# Designing a minibinder for a MoaD/ThiS family protein

The target is a MoaD/ThiS family protein from a Thorarchaeota archaeon: MSASSLGEAMSEIIRKQMIRRVIVEEAKTVAELLAELEISMDHIVLVDGKKVSSDFVLRMEDNVVVLPKIAGG

The starting design is a helical minibinder of 93 residues: DVPDDILKVIEETGDIENIVEILIQILKALENMRKEGELSEFGGYFLIFKEIGKSDKFWKRLIRLYKKQRKKSKKLLKKIKKLRKKIKKFLNQ

Modelled complex:
């Protein structure tokens, strides 16, 4: 991945507001949340800044951030 | 060029605070991923931060854009300067 491709990807992520803070209204897994949001591309889900897996159970008190993966990592 | 592309988006949206907040949150994630030995999952974001951390032009331009705002928050300026320092520290590990 060249540096110019990274800049374009990041610009698109910012422009389209693809990094989202999510409030979970009831306990559900990361997989369930992504399905509800109709997110089909590769994403990383963070709880309080820590990556969690698709099986992780999200709760209302969790500080959840969803962001897309960028090629090259 | 990563710094130029990000600066262009900042100029287009005019929302410096939102972009600074996004960068702060991504940096926190990078710090946690390094501690847990999982930084490879965030490789693209790490490279982005490497590019902006190396670019004095990026930070000078960002501050210039901040100064052009009609309502200039001193809190935002402190966040910009703190973010730059944190990125340099993170990259220097």
């Amino acid at each position: 991945m060249s540096a110019s491709s990274l800049g374009e990807a990041m610009s698109e992520i910012i422009r389209k507001q693809m990094i989202r803070r999510v409030i979970v209204e009831e306990a559900k897994t990361v997989a369930e949340l992504l399905a509800e949001l109709e997110i089909s591309m590769d994403h990383i889900v963070l709880v309080d800044g820590k990556k969690v897996s698709s099986d992780f159970v999200l709760r209302m008190e969790d500080n959840v951030v969803v962001l897309p993966k960028i090629a090259g990592g | 060029d990563v710094p130029d592309d990000i600066l262009k988006v900042i100029e287009e949206t005019g929302d410096i605070e939102n972009i600074v907040e996004i960068l702060i949150q991504i940096l926190k994630a990078l710090e946690n991923m390094r501690k847990e030995g999982e930084l490879s999952e965030f490789g693209g974001y790490f490279l982005i931060f490497k590019e902006i951390g190396k670019s004095d032009k990026f930070w000078k331009r960002l501050i210039r854009l901040y100064k052009k705002q009609r309502k200039k928050s001193k809190k935002l300026l402190k966040k910009i300067k703190k973010l730059r320092k944190k990125i340099k520290k993170f990259l220097n590990q």

On one side of the site, a target helix presents Leu6, Met10, Ser11, Ile14 and Arg15, largely to the binder's first helix. On the other, target strands expose hydrophobic Ile44, Leu46 and Leu67, bordered by loops carrying Gly49, Lys51, Lys69 and Ile70. The binder covers this side with its second and third helices and the loop between them.

All structures and outcomes here are model predictions, so experiments might show something different. Each mutant is built on and compared with the current lead, initially the starting design.

## 1. Mutant I19P, F42S

Predicted affinity after I19P and F42S is about unchanged, and neither is kept. Proline in the second helix touches target Ile14, as isoleucine does. In the loop, small, polar serine gives up phenylalanine's contacts with target Ile44, Leu46 and Leu67. New packing against the target helix by binder Ile6, Ile22 and Ile26 may compensate.

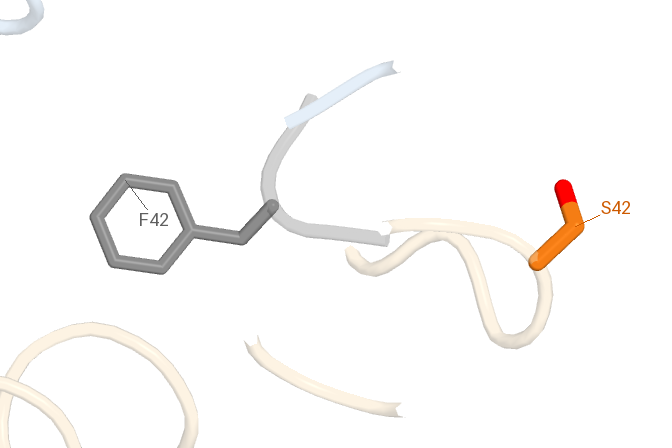
F42S is shown with the old binder overlaid on the new pose, the old side chain gray and the new orange; target residues, blue in other close-ups, are too distant to appear. In every panel, a dashed line is a polar contact in that particular model; some don't hold up in repeat predictions, and the text doesn't count them.

## 2. Mutant V9A, M33Y

Per the model, V9A with M33Y probably enhances recognition of the target, and this mutant becomes the current lead. Alanine in the first helix retains valine's contacts with target Ser11 and Ile14. Tyrosine in the second helix lies against target Lys51, like methionine, but also hydrogen-bonds to its backbone. Elsewhere, binder Thr13 reaches target Ile14, while binder Asn18 and Glu21 engage target Arg21. Either substitution could be responsible.

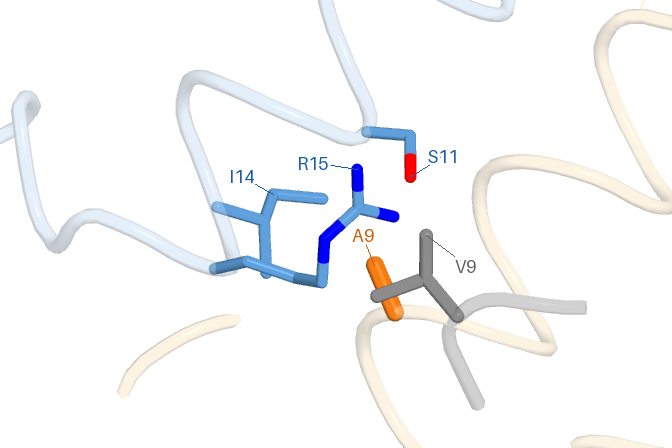
V9A is shown beside target Ser11, Ile14 and Arg15.

## 3. Mutant A9V, Y33E

According to the prediction, the A9V, Y33E mutant binds worse than the current lead. Glutamate still touches target Lys51, but loses tyrosine's backbone hydrogen bond and forms no salt bridge despite its complementary charge. Valine adds contact with target Arg15, while binder Thr13 and Asn18 lose their partners. Both substitutions are discarded.

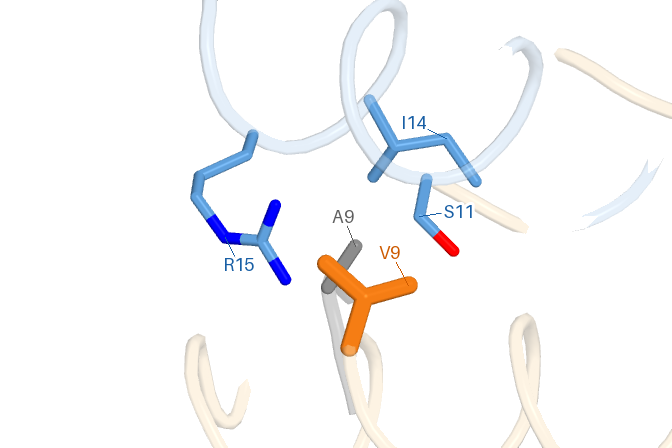
A9V is shown with target Ser11, Ile14 and Arg15.

## 4. Mutant I19A, E21T

Against the current lead, I19A with E21T is predicted to make a much poorer binder. Both shorten side chains on the second helix. Alanine only grazes target Ile14, where isoleucine packs, and threonine lacks glutamate's contact with target Arg21. Binder Asn18 and Ile22 also release that arginine, suggesting that this whole edge loosens.

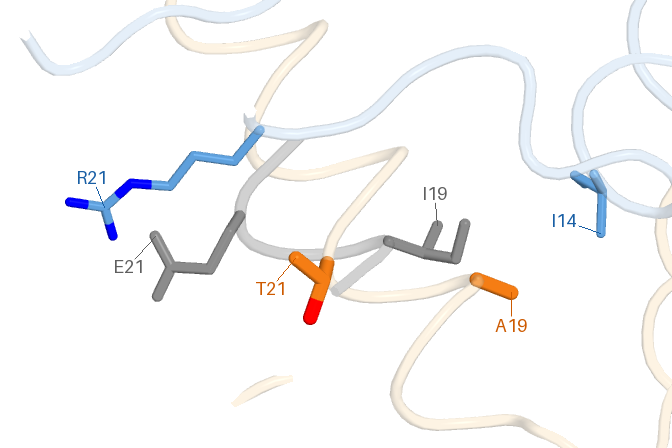
I19A and E21T appear with target Ile14 and Arg21.

## 5. Mutant F42G, Y45V

For F42G with Y45V, computed affinity is sharply down. Binder Tyr45, in the third helix, spans target Met10, Leu67 and Ile70 and hydrogen-bonds to the backbone of target Pro68. Valine keeps only the Ile70 contact. Glycine, meanwhile, removes the ring covering target Ile44 and Leu46. Less hydrophobic burial is a likely cause, though the two effects cannot be separated.

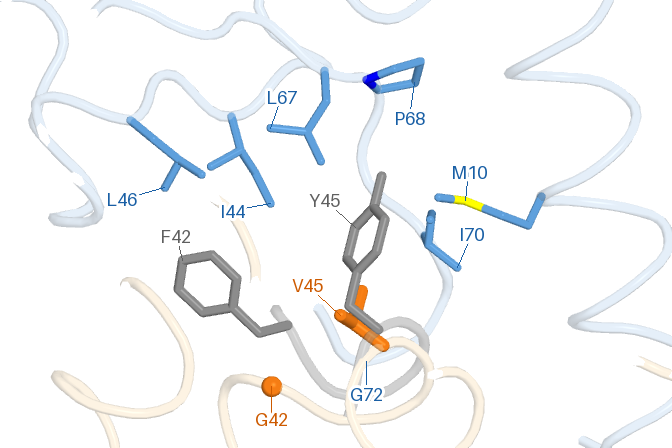
Y45V and F42G appear among target Met10, Ile44, Leu46, Leu67, Pro68, Ile70 and Gly72.

## 6. Mutant E38R, E41N, Y45A

If the binder takes on E38R, E41N and Y45A, its engagement is expected to be severely impaired. The mutant cannot be placed reliably on the target, so its contacts are unknown. In the current lead, loop residue Glu41 forms salt bridges with target Lys51 and Lys69, while binder Glu38 has no stable partner. Making the loop more positive near those lysines could compound the loss of the tyrosine ring.

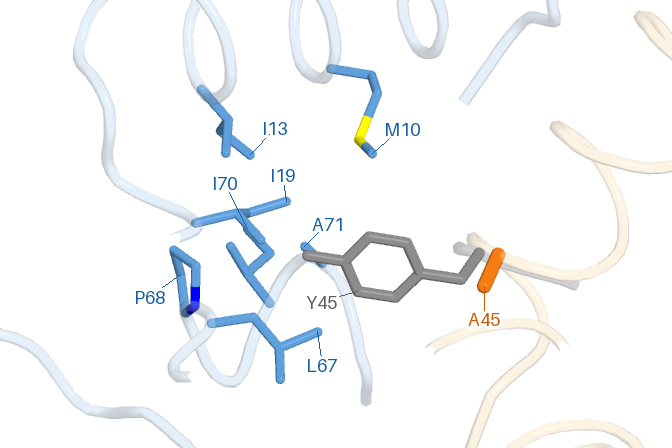
Y45A is shown with target Met10, Ile13, Ile19, Leu67, Pro68, Ile70 and Ala71.

## 7. Mutant N18F, F42P

Modelled affinity following N18F and F42P turns out lower. On the second helix, phenylalanine cannot reproduce asparagine's hydrogen bond to target Arg21 and only brushes that residue and target Ile19. In the loop, proline loses target Leu46 and scarcely reaches Ile44. A polar contact and a hydrophobic patch suffer together, and either could matter.

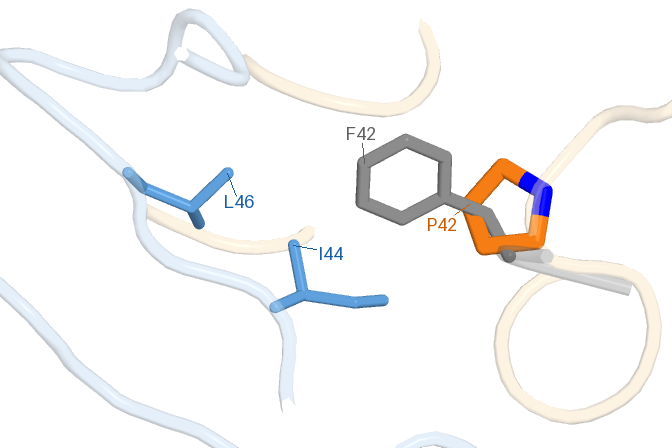
F42P is shown beside target Ile44 and Leu46.

## 8. Mutant A9I, A29H, E41D

The model suggests that A9I, A29H and E41D probably leave recognition about the same, so the current lead stays. Isoleucine trades target Ser11 for Arg15 and Gln17. Histidine, in the second helix, keeps alanine's contact with target Leu46, adds Lys51 and makes a backbone hydrogen bond with Gly49. Aspartate preserves the salt bridges to the target lysines. Losses along the binder's first helix may offset the gains.

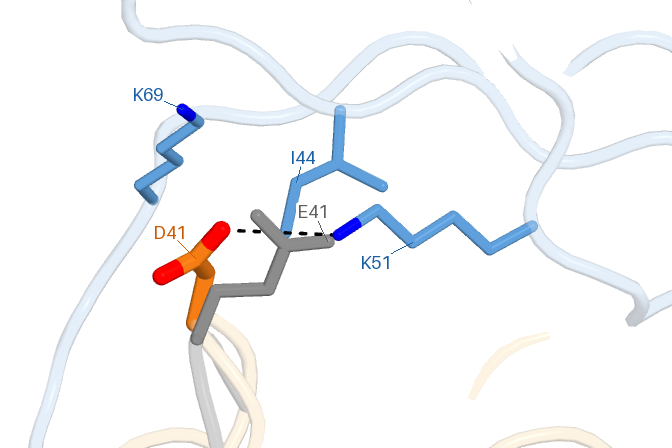
E41D appears with target Ile44, Lys51 and Lys69.

## 9. Mutant N18V, A29R

The N18V, A29R mutant is predicted to bind far worse than the current lead. Valine has no polar group to hold target Arg21, and binder Glu21 and Ile22 lose that residue too. The new arginine keeps target Leu46 but exchanges Gly49 for Lys51, where like charges may repel. Binder Asn32 also loses its hydrogen bond to the target's Gly49 backbone.

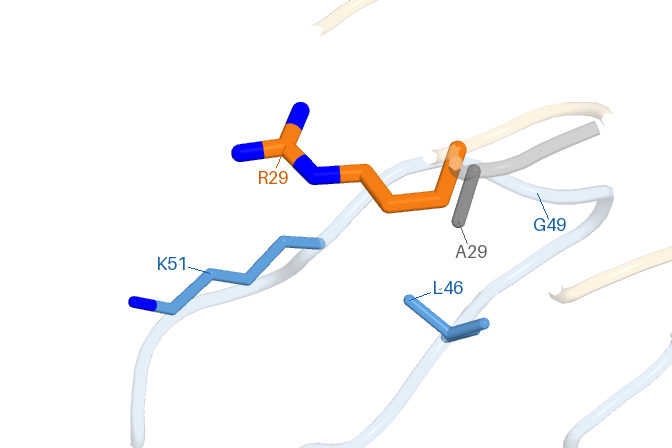
A29R is shown with target Leu46, Gly49 and Lys51.

## 10. Mutant D5E, A9V

Relative to the current lead, D5E with A9V is predicted to give a poorer binder. On the first helix, the longer glutamate hydrogen-bonds to target Ser11, whereas aspartate bonds to the backbone of target Glu8. Valine keeps alanine's partners. As in mutant 3, binder Thr13 and Asn18 disengage, perhaps because the binder sits a little differently.

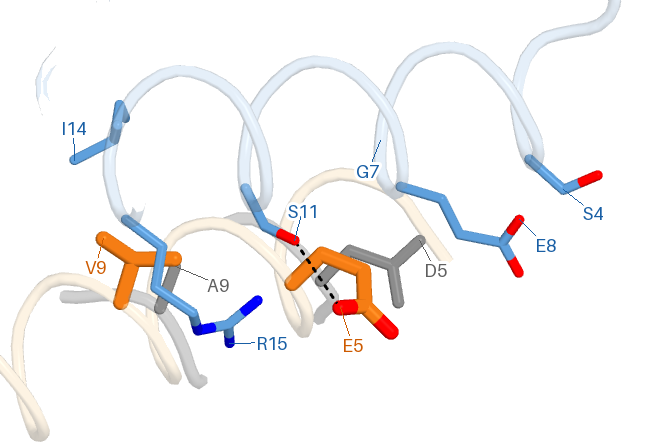
D5E and A9V appear with target Ser4, Gly7, Glu8, Ser11, Ile14 and Arg15.

## 11. Mutant I19L, E41Q

With I19L and E41Q, computed affinity goes down. Leucine maintains isoleucine's contact with target Ile14, but neighboring binder Asn18 loses its hydrogen bond to target Arg21. Neutral glutamine replaces the salt bridges to target Lys51 and Lys69 with a hydrogen bond to Lys51. This mutant alone cannot tell us which loss matters.

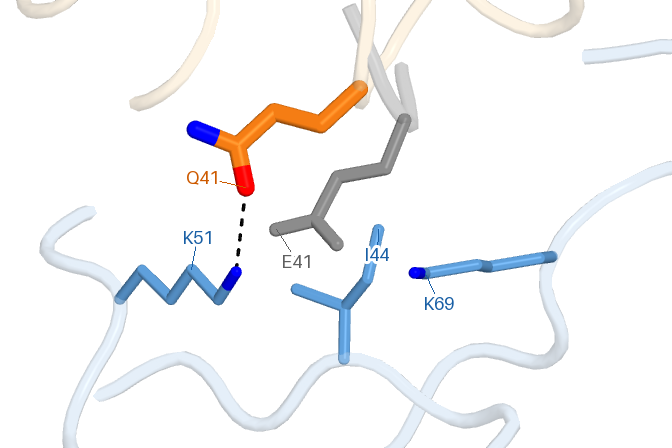
E41Q is shown beside target Ile44, Lys51 and Lys69.

## 12. Mutant N18D, F42M

If the binder takes on N18D and F42M, its predicted engagement is roughly preserved. Aspartate turns asparagine's hydrogen bond with target Arg21 into a salt bridge. Methionine covers target Ile44 but, unlike phenylalanine, misses Leu46. The effects may cancel, or both may be small. Neither substitution is carried forward.

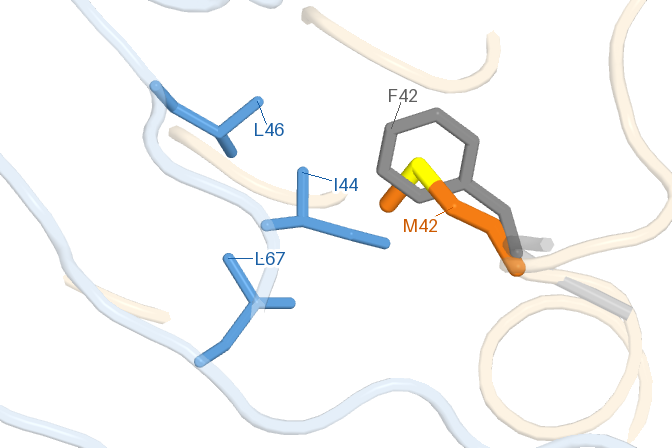
F42M appears with target Ile44, Leu46 and Leu67.

## 13. Mutant N18E, E41Q

Predicted affinity following N18E and E41Q comes out about the same, leaving the current lead in place. The new glutamate forms a salt bridge with target Arg21 and hydrogen-bonds to its backbone. Glutamine again offers only a hydrogen bond to target Lys51. Charge at binder position 41 therefore seems dispensable, at least when target Arg21 is well held.

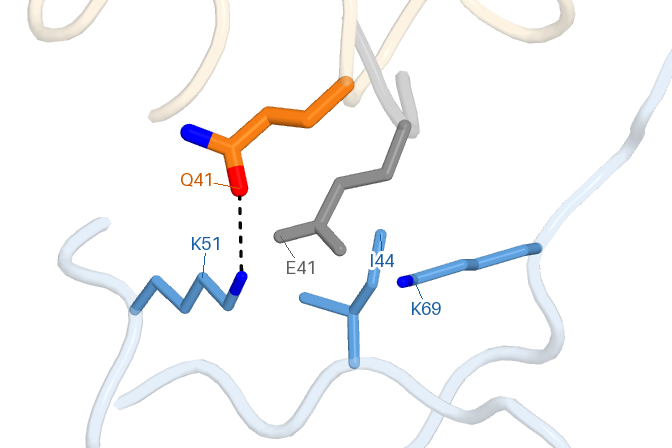
E41Q is shown with target Ile44, Lys51 and Lys69.

## 14. Mutant E21P, K28Y, A29I

Per the model, E21P, K28Y and A29I together probably impair recognition. Proline loses glutamate's contact with target Arg21 and may distort the second helix, whose Asn18, Ile22 and Gln25 also shed contacts. Tyrosine finds no lasting partner where lysine skims target Asp48 and Gly49. Isoleucine simply retains alanine's contacts with target Leu46 and Gly49.

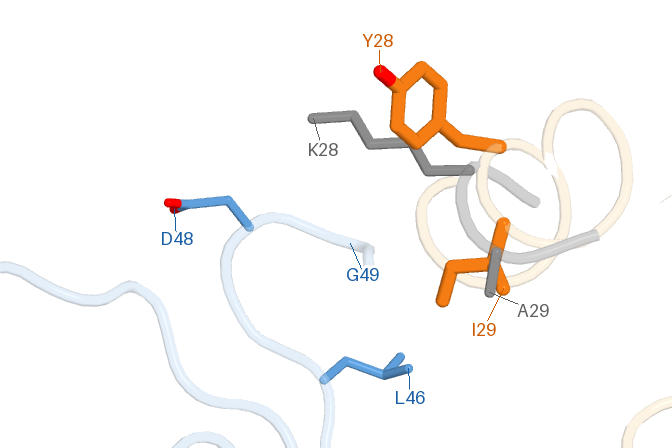
A29I and K28Y appear with target Leu46, Asp48 and Gly49.

## 15. Mutant A9T, E21M, E41Q

According to the prediction, the A9T, E21M, E41Q mutant binds much worse than the current lead. Threonine adds a hydrogen bond to target Ser11, but binder Thr13 and Asn18 disengage. Methionine still touches target Arg21, without glutamate's charge, and glutamine forfeits the lysine salt bridges. Removing negative charge near both basic patches plausibly outweighs the added bond.

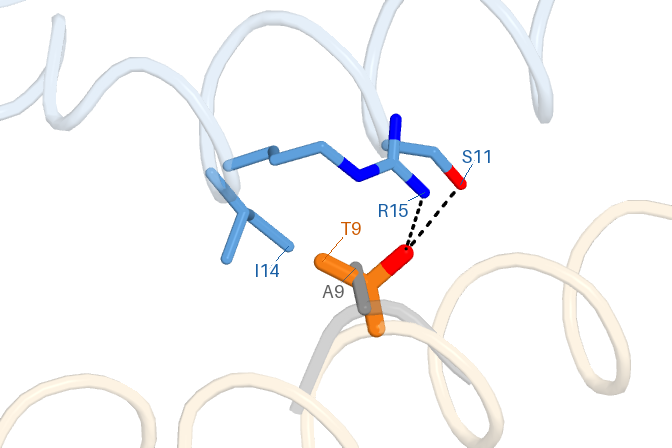
A9T is shown beside target Ser11, Ile14 and Arg15.

## 16. Mutant A9V, G44D

Against the current lead, A9V with G44D is expected to yield a weaker binder. Valine adds target Arg15 to alanine's partners, while binder Thr13 again loses target Ile14. In the third helix, aspartate presses against target Leu6 and Ile70, which glycine hardly meets. Placing a charge against these hydrophobic residues may cost it favorable interactions with water.

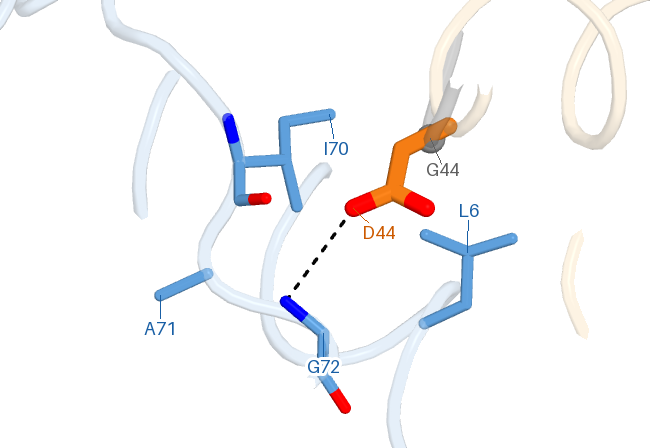
G44D appears with target Leu6, Ile70, Ala71 and Gly72.

## 17. Mutant K8E, L23M

For K8E with L23M, computed affinity is up, and both substitutions join the current lead. Neither position 8 in the first helix nor position 23 in the second contacts the target consistently, before or after. The contacts do not explain this gain; altered overall charge or internal packing might.

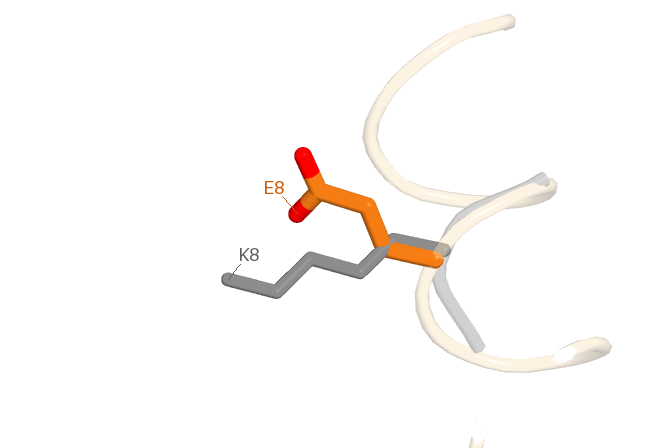
K8E is shown with no target residue near enough to draw.

## 18. Mutant N32S, Y45I

If the binder takes on N32S and Y45I, its engagement is predicted to be greatly impaired. The shorter serine, on the second helix, loses asparagine's hydrogen bond to the backbone of target Gly49. Isoleucine retains target Leu67 and Ile70 but loses tyrosine's Met10 contact and Pro68 backbone bond. Hydrophobicity alone may be insufficient here, although serine could share the blame.

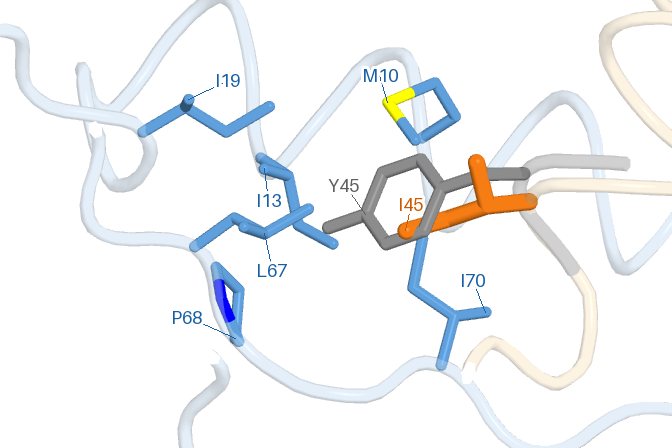
Y45I appears among target Met10, Ile13, Ile19, Leu67, Pro68 and Ile70.

## 19. Mutant I19M, I48L, L76T

Modelled affinity following I19M, I48L and L76T turns out higher, and all three are kept. Methionine preserves contact with target Ile14. Leucine, in the third helix, keeps target Met10 but releases Leu6. Position 76, in the fifth helix, has no stable target contact either way. The benefit may be indirect: binder Ile6 gains target Ile14, binder Gln25 gains target Leu46, and binder Glu41 pairs backbone to backbone with target Ile70.

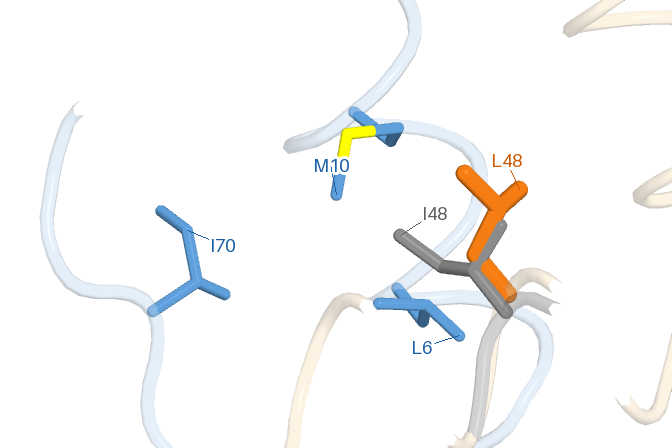
I48L is shown with target Leu6, Met10 and Ile70.

## The final design

The best design overall is mutant 19: DVPDDILEAIEETGDIENMVEIMIQILKALENYRKEGELSEFGGYFLLFKEIGKSDKFWKRLIRLYKKQRKKSKKTLKKIKKLRKKIKKFLNQ

It carries K8E, V9A, I19M, L23M, M33Y, I48L and L76T. It is predicted to bind far better than the starting design, and its interface is modelled with confidence.

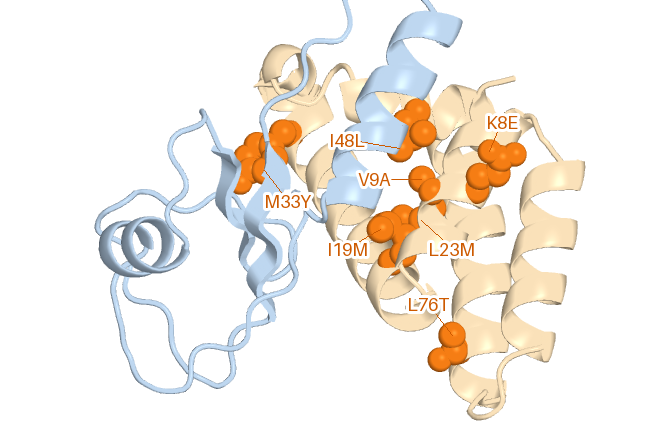
The final complex shows the target in pale blue and the binder in pale orange, with side chains that differ from the start as orange spheres.

## What this target wants from a binder

Every mutant combines substitutions, so preferences at single positions are inferences. The predictions favor a hydrophobic center with hydrogen bonds to exposed target backbone. Binder Tyr45 supplies both, covering target Met10, Leu67 and Ile70 while bonding to Pro68, and every mutant replacing it fares far worse. Binder Gln25, Asn32 and Tyr33 bond to the target loop from Asp48 to Lys51. Binder Phe42 covers target Ile44 and Leu46, although serine and methionine there each appear in mutants that hold level.

Along the target helix, the favored combination has nonpolar Ile6, Ala9, Met19 and Leu48 on the binder. Alanine at position 9 accompanies better results than valine or threonine, but isoleucine is tolerated in one combination, so size is not the whole explanation.

At the basic edges, the predictions favor polar or acidic binder residues: asparagine, aspartate or glutamate at 18 and glutamate at 21 for target Arg21, and an acid at 41 for target Lys51 and Lys69, though glutamine there is tolerated alongside binder Glu18. They disfavor binders with hydrophobic residues at 18, glycine or proline at 42, arginine at 29 or aspartate at 44, and most consistently those that give up Tyr45 or loosen their hold on target Arg21.